# An antibody Fv against ribosomal protein uS8

The starting design was an antibody Fv that lay across two helices and neighbouring loops of the bacterial small ribosomal subunit protein uS8. All structures and binding effects described here were computed, and none was tested experimentally.

Target: MSRTDPIADFITVLRNGVRAGRTEVTFPHSRMNESIARLLGREGFIERVEVTNQPGKRRFRRKWLRVHLRYFDELRRDSPLSHIGRVSKPGLRVYRGHKELPPVRGGSGVRIVSTSQGVITDIEARRRGIGGEVLVEVW

Starting design: VH: QVQLVQSGAEVKKPGASVKVSCKAFGYTFTRYAIHWVRQAPGQGLEWVGWINLKIGFTNYAQKFQGRVTMTRDTSISTAYMELSRLRSDDTAVYYCARTEPHGHDLDIWGQGTMVTVSS VL: DIQMTQSPSSVSASVGDRVTIACRASESIRFELNWYQQRPGKAPQLLIYAASYLQSGVPSRFSGSGSGTDFTLTINSLQPEDFATYYCQQDWSRPLTFGGGTKLEIK

Here is the predicted structure of the unmutated complex.
Amino acid sequence: MSRTDPIADFITVLRNGVRAGRTEVTFPHSRMNESIARLLGREGFIERVEVTNQPGKRRFRRKWLRVHLRYFDELRRDSPLSHIGRVSKPGLRVYRGHKELPPVRGGSGVRIVSTSQGVITDIEARRRGIGGEVLVEVW
Amino acid sequence: QVQLVQSGAEVKKPGASVKVSCKAFGYTFTRYAIHWVRQAPGQGLEWVGWINLKIGFTNYAQKFQGRVTMTRDTSISTAYMELSRLRSDDTAVYYCARTEPHGHDLDIWGQGTMVTVSS
Amino acid sequence: DIQMTQSPSSVSASVGDRVTIACRASESIRFELNWYQQRPGKAPQLLIYAASYLQSGVPSRFSGSGSGTDFTLTINSLQPEDFATYYCQQDWSRPLTFGGGTKLEIK
């Protein structure tokens, strides 16, 4: 039986939301997906992320990520989030040392890396001399 | 040499606007972001906001939302901050500072622009 | 917003002394803390990034440590040029926030 990949599911929700021109998307909270979303916001691919209880739900609300998507135009046709892809997968993990993290698309994109210092960009990982698991790539 | 050079001091009356410029030298302007940080006389540092220079997206501190506009002109490697509806408590030195590509520390700072708001 | 608290607000010391400055965040910022030096009448200059990494050109007598909420800047064997104000700053989330500063004065 295949195992669930919450990171892959989350980035699929982001990708589909952008393609549909949505102003925001929601997804169940996890620390990993929160870290990814915060980095996407820091890097300008999304507007921001919030951790919220689901409005209108009953008692025992679960925590959710509310991601505010970003667009170049008022009709929401073009987003700075043009590509987001899963790199490391449950069936094929991808680990890289700091010297193995070359710039993505000449420096216009980033890789999101899980390291001993938490989830950081490949650029920060290189500067700190640390490597880790390459979770996603984005441009 | 790598540097940021800001426009000169400004004296303004309450209710006016000010536009401060920040010109970059010695590096590829659009590969970095510009942050604006202010320092009232004798006080600490306060973040005003940020602009991505390649795509032009901005984020502002909530207290400046609706009063500040950050722009850039990539053809002359210059970033701008305009603050409107000035008040006396906007009197400060305004700094521009850059961050490395996809880094988040402010490694190069402009010399600062004193903005004085007095009646 | 993440509040950054520095202590002490000022310290007097002599050339050759060792000085330690503390910075506390109101919530975990992991390693995402920077230190700046500001000499009188000058713009701030980056000293330390990511809690413990020296910026290029910064003397090795400066060091940073900590993670989560508690961080420290240490200056070993103070030099005359080290008398300045020091600020910590978090870059974990926007808005970026600074500590209130620590003024280091010559005794």

Numbering runs sequentially along each chain, without an antibody scheme. Binder residues are labelled heavy or light, and unlabelled residues belong to the target.

Heavy CDR-H2 rested on the loop around Phe72, while CDR-H3 reached Glu43 on one helix and Ile123 and Arg127 on the other. The light chain met Arg42, Gln117, Arg127 and Arg128. Each variant was compared with its parent, the best design up to that point.

## The heavy loops and the light-chain edge

Heavy F57K+E100G changed a ring that lay against Arg70, Tyr71, Phe72 and Pro80, and a glutamate that grazed Arg127. The variant's affinity was estimated to be far lower than the parent's. It could not be placed reliably on the target. Losing the ring's packing was a plausible cause, although the two edits were not separated.

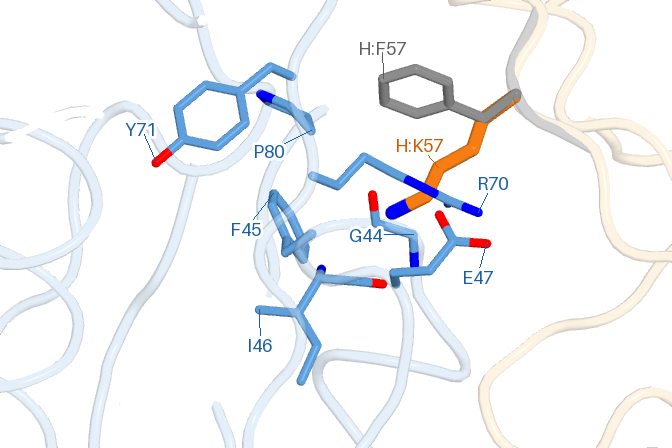
Heavy F57K laid onto the parent's pose near Arg70, Tyr71 and Pro80, with the old side chain gray, the new one orange and target residues blue. Dashes in these pictures mark polar contacts in a single prediction; the text goes by what most predictions agree on, which may be fewer bonds.

Light R30D+L96Y replaced an arginine hydrogen-bonded to Ser35 and a leucine with no lasting contact. Predicted affinity went up, and this variant became the parent. Light Asp30 brushed Gln117 and Gly118, light Tyr96 brushed Arg42, and light Arg94 gained a hydrogen bond to the Glu47 backbone. A more negative light chain may have suited this arginine-rich surface, but neither edit could be credited alone.

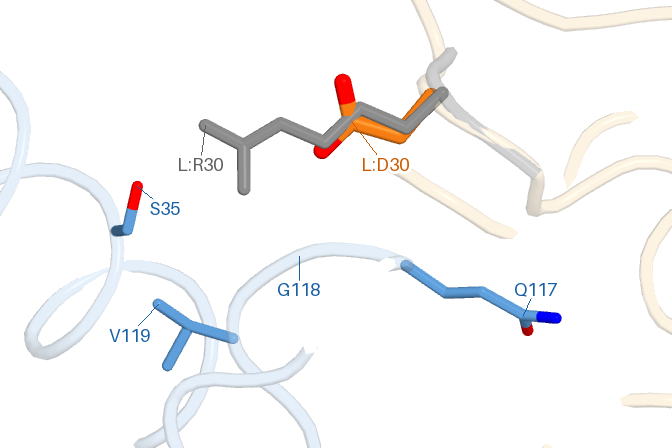
Light R30D with Ser35, Gln117 and Gly118.

## Around Arg127, Arg128 and Gln117

Heavy D105F + light Y53H altered an aspartate salt-bridged to Arg127 and a tyrosine that lay against Arg128, hydrogen-bonding to its backbone and to Gln117. The pair made modelled binding much weaker. Both new rings packed against their arginines, but those polar links were gone. A new salt bridge from heavy Glu100 to Arg127 apparently could not compensate.

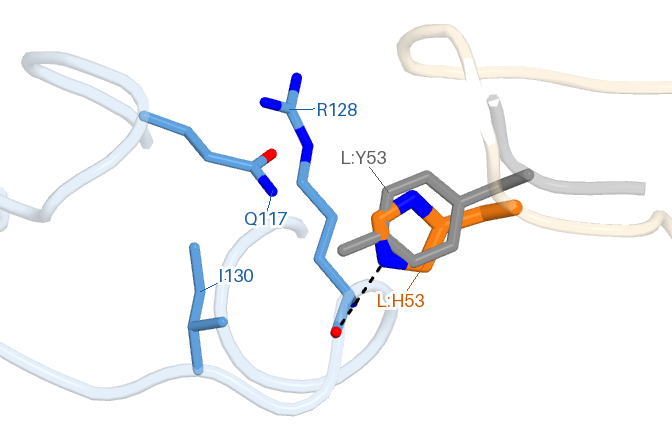
Light Y53H with Gln117, Arg128 and Ile130.

Next came heavy H104W + light F31N+W92Y. Heavy His104 had packed against Arg42 and hydrogen-bonded to its backbone and to Glu43. Light Phe31 had rested on Gln117, and light Trp92 had skimmed Arg38 and Arg42. Estimated affinity was far below the parent's, and no dependable pose emerged. Tryptophan may have been too bulky for the histidine's polar site, though any of the edits could have contributed.

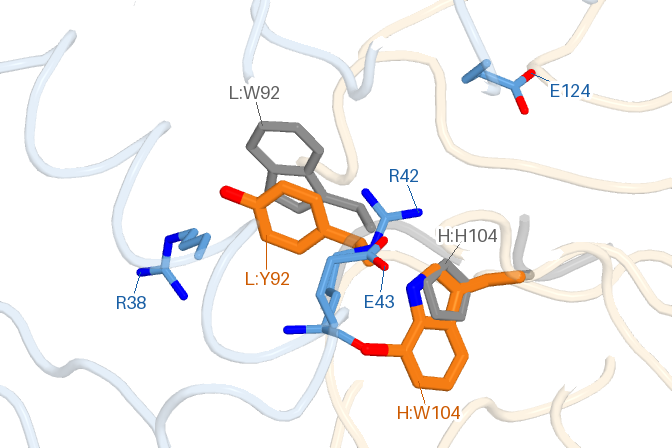
Heavy H104W and light W92Y with Arg38, Arg42, Glu43 and Glu124.

Light Y53G removed only the tyrosine side chain that bridged Gln117 and Arg128. Predicted affinity fell sharply. Glycine made no stable contact, and heavy His104 lost its hydrogen bond to Glu43. Heavy Glu100 and light Gln55 gained links to Arg127, but these seemed a poor substitute for a ring that supplied both packing and hydrogen bonds.

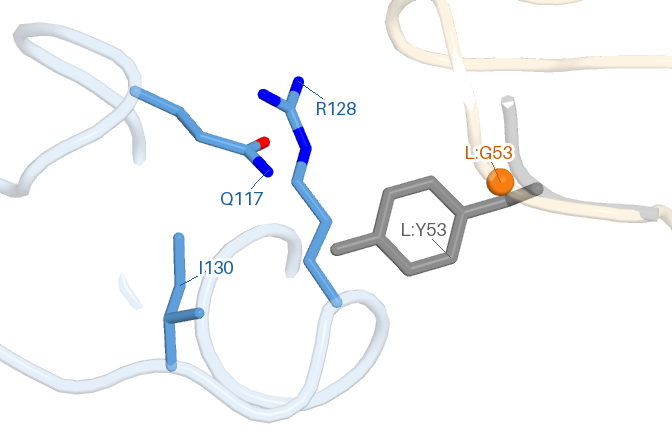
Light Y53G with Gln117, Arg128 and Ile130.

Light F31L exchanged the ring on Gln117 for a branched hydrophobic side chain. This made computed binding much weaker. Leucine still met Gln117, but light Tyr53 lost its bond to the Arg128 backbone, while light Tyr49 gained one to the Arg127 backbone. The phenylalanine's shape may therefore have helped position the nearby tyrosines.

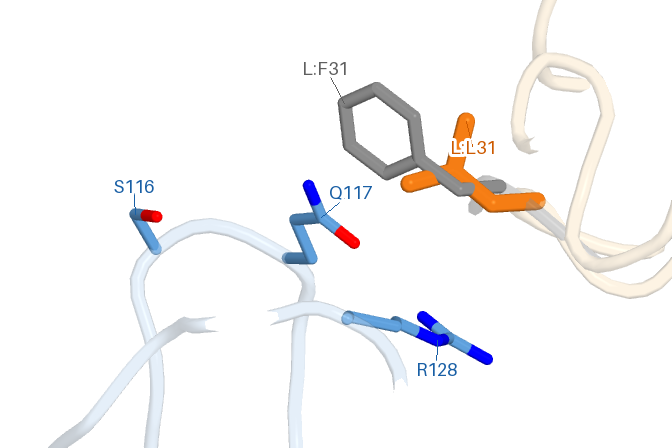
Light F31L with Ser116, Gln117 and Arg128.

## Along the Arg42 and Glu43 helix

Heavy H102N + light S93W+R94W involved both CDR3 loops. Heavy His102 had hydrogen-bonded to Glu43 and nestled against it, Val110 and Ile123. Light Ser93 had grazed Arg38, and light Arg94 had bonded to the backbones of Gly41 and Glu47. Affinity was estimated to be far lower than the parent's. The asparagine kept the Glu43 bond but traded Val110 for Thr121. The tryptophans packed broadly around Gly41 and Arg48, while the light Arg94 bonds and the bond from heavy Asn59 to Glu47 disappeared. Added packing apparently did not repay those losses.

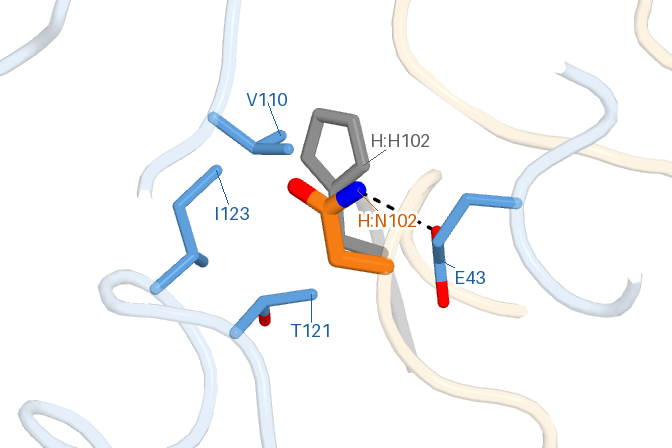
Heavy H102N with Glu43, Val110, Thr121 and Ile123.

Heavy F57N+H102L replaced the ring on the Phe72 loop and the histidine bonded to Glu43 beside Val110. Predicted affinity dropped steeply, and the complex could not be modelled with confidence. Both edits were plausible mismatches, since asparagine offers little hydrophobic surface and a leucine side chain cannot hydrogen-bond.

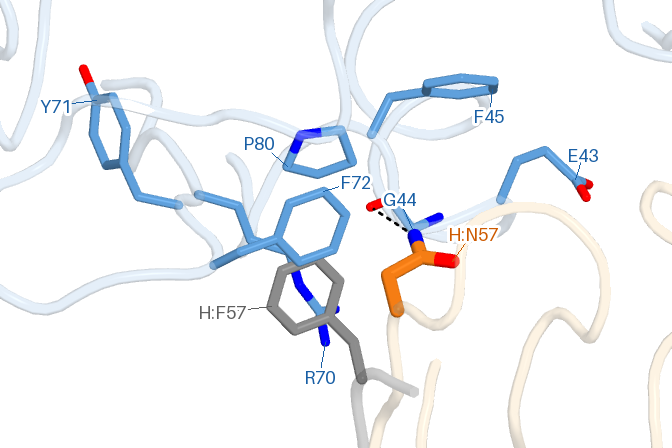
Heavy F57N with Arg70, Tyr71, Phe72 and Pro80.

Light D91S changed a residue that, in this parent, bonded to Arg42 through its own backbone. The edit made little difference to expected binding, and the parent was kept. Serine only grazed Arg42, but light Glu32 now packed against that arginine, and light Arg94 moved a hydrogen bond from the backbone of Glu47 to that of Arg42. These neighbours may have compensated.

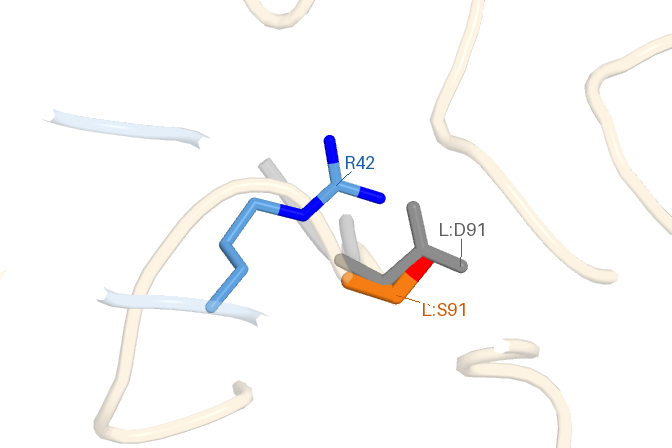
Light D91S with Arg42.

## The Ile123 to Arg128 helix and its surroundings

Heavy K54Y+G103K + light E32S changed a lysine that skimmed Ser108, a glycine that skimmed Glu124, and a glutamate salt-bridged to Arg42 and Arg128. Estimated affinity was higher than the parent's, and all three edits were carried forward. Heavy Lys103 packed against Ile123 and Arg127 despite sharing the arginine's charge. Heavy Tyr54 and light Ser32 made only glancing contact with Glu43 and Arg42, respectively. Heavy His102 gained packing on Phe45, while heavy Ile55 lost it on Phe72. Filling the space beside the helix may have outweighed the lost salt bridges, but the individual contributions were unresolved.

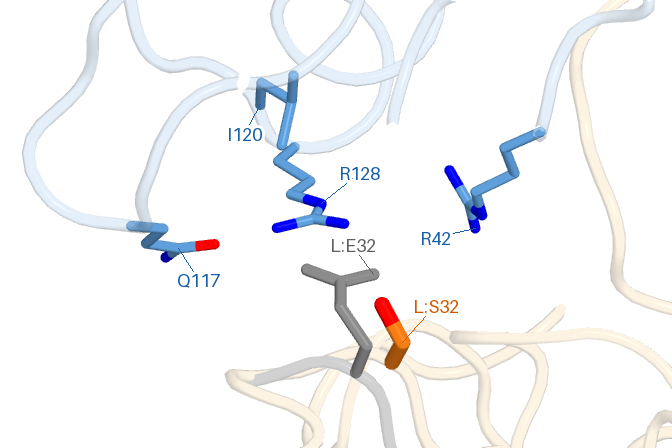
Light E32S with Arg42, Gln117, Ile120 and Arg128.

Light S32R+Y49F altered the serine near Arg42 and a framework tyrosine lying against Arg127. Predicted affinity went down markedly, with no trustworthy pose. An arginine placed near Arg42 and Arg128 could have been repelled, although the missing tyrosine hydroxyl might also have mattered.

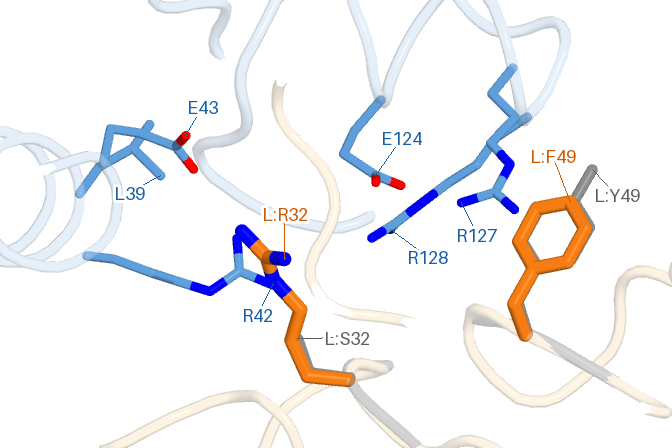
Light S32R+Y49F laid onto the parent's pose near Arg42, Glu124, Arg127 and Arg128.

Light F31S+Y49Q put polar side chains in place of the rings on Gln117 and Arg127. This made modelled binding far weaker and left the pose uncertain. Lost aromatic packing was a likely reason, consistent with light F31L.

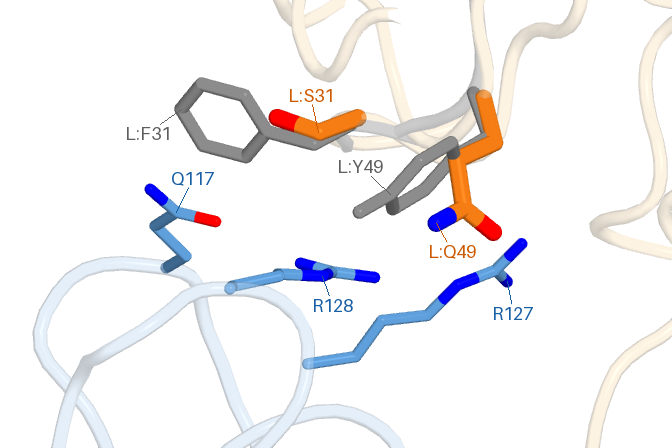
Light F31S+Y49Q laid onto the parent's pose near Gln117, Arg127 and Arg128.

Heavy K103L replaced the lysine that lay against Ile123 and Arg127. The variant's affinity was estimated to exceed the parent's, and it became the new parent. Leucine kept both contacts and also packed against Glu124. It probably preserved the useful hydrocarbon bulk of lysine while removing a positive charge beside Arg127.

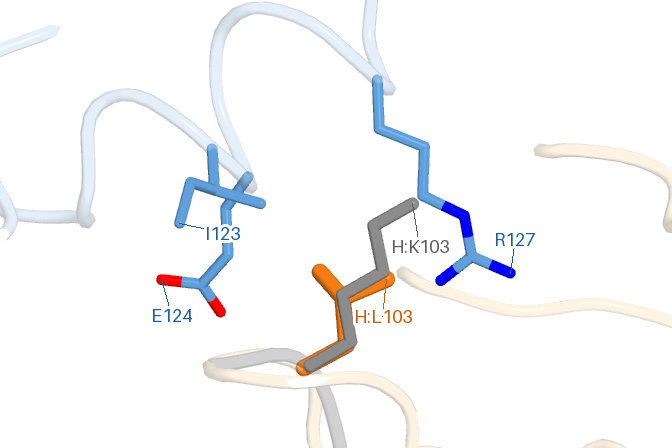
Heavy K103L with Ile123, Glu124 and Arg127.

## The flanks of the interface

Heavy I55L + light Q55E changed an isoleucine that by then rested on Phe45 and Phe72, and a glutamine hydrogen-bonded to Arg127. Predicted affinity stayed about the same, so the parent was retained. The leucine packed against Gly44 instead, and the glutamate formed a salt bridge with Arg127. The edits may each have been neutral, or their effects may have cancelled.

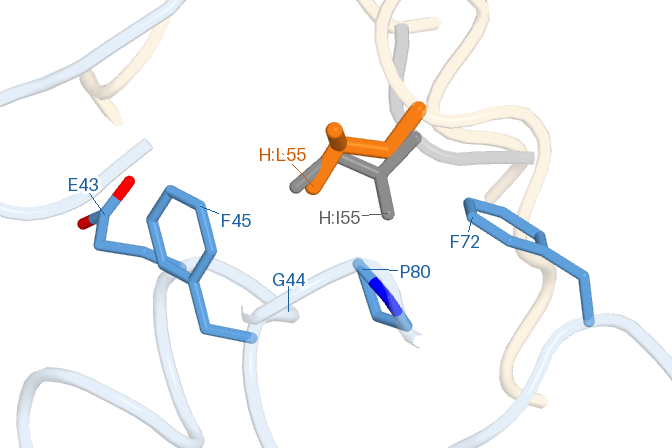
Heavy I55L with Gly44, Phe45 and Phe72.

## The interface as a whole

The best design was the heavy K103L variant, predicted to bind far more strongly than the start, with a confidently modelled interface. Relative to the start, it carried heavy K54Y+G103L and light R30D+E32S+L96Y.

Final design: VH: QVQLVQSGAEVKKPGASVKVSCKAFGYTFTRYAIHWVRQAPGQGLEWVGWINLYIGFTNYAQKFQGRVTMTRDTSISTAYMELSRLRSDDTAVYYCARTEPHLHDLDIWGQGTMVTVSS VL: DIQMTQSPSSVSASVGDRVTIACRASESIDFSLNWYQQRPGKAPQLLIYAASYLQSGVPSRFSGSGSGTDFTLTINSLQPEDFATYYCQQDWSRPYTFGGGTKLEIK

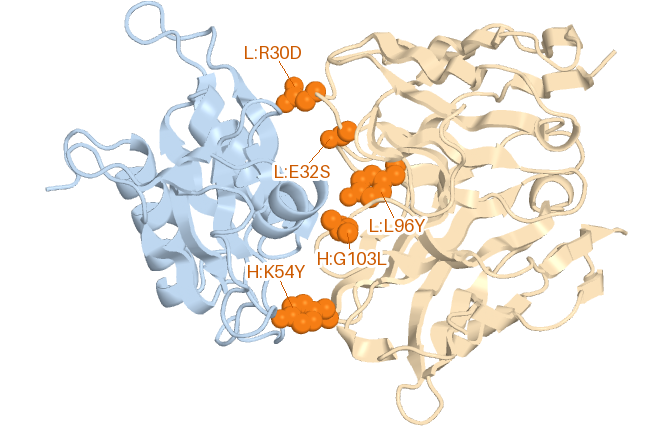
The final complex, with the target pale blue, the binder pale orange and side chains that differ from the start as orange spheres.

The predictions favored aromatic rings around Gln117 and Arg128, specifically light Phe31 and light Tyr53, and an uncharged hydrophobic side chain at heavy 103 against Ile123 and Arg127. Single edits supported each of these preferences.

Less directly, combined edits favored keeping heavy Phe57 on the Phe72 loop, heavy His102 and His104 as hydrogen-bonding partners for Glu43, heavy Asp105 and light Tyr49 at Arg127, and light Arg94 against the target backbone near Gly41. Serine was tolerated at light 32 and 91.

The changes to avoid, by these predictions, were shrinking the interface rings, trading hydrogen bonds for bulk and, probably, placing a positive charge at light 32.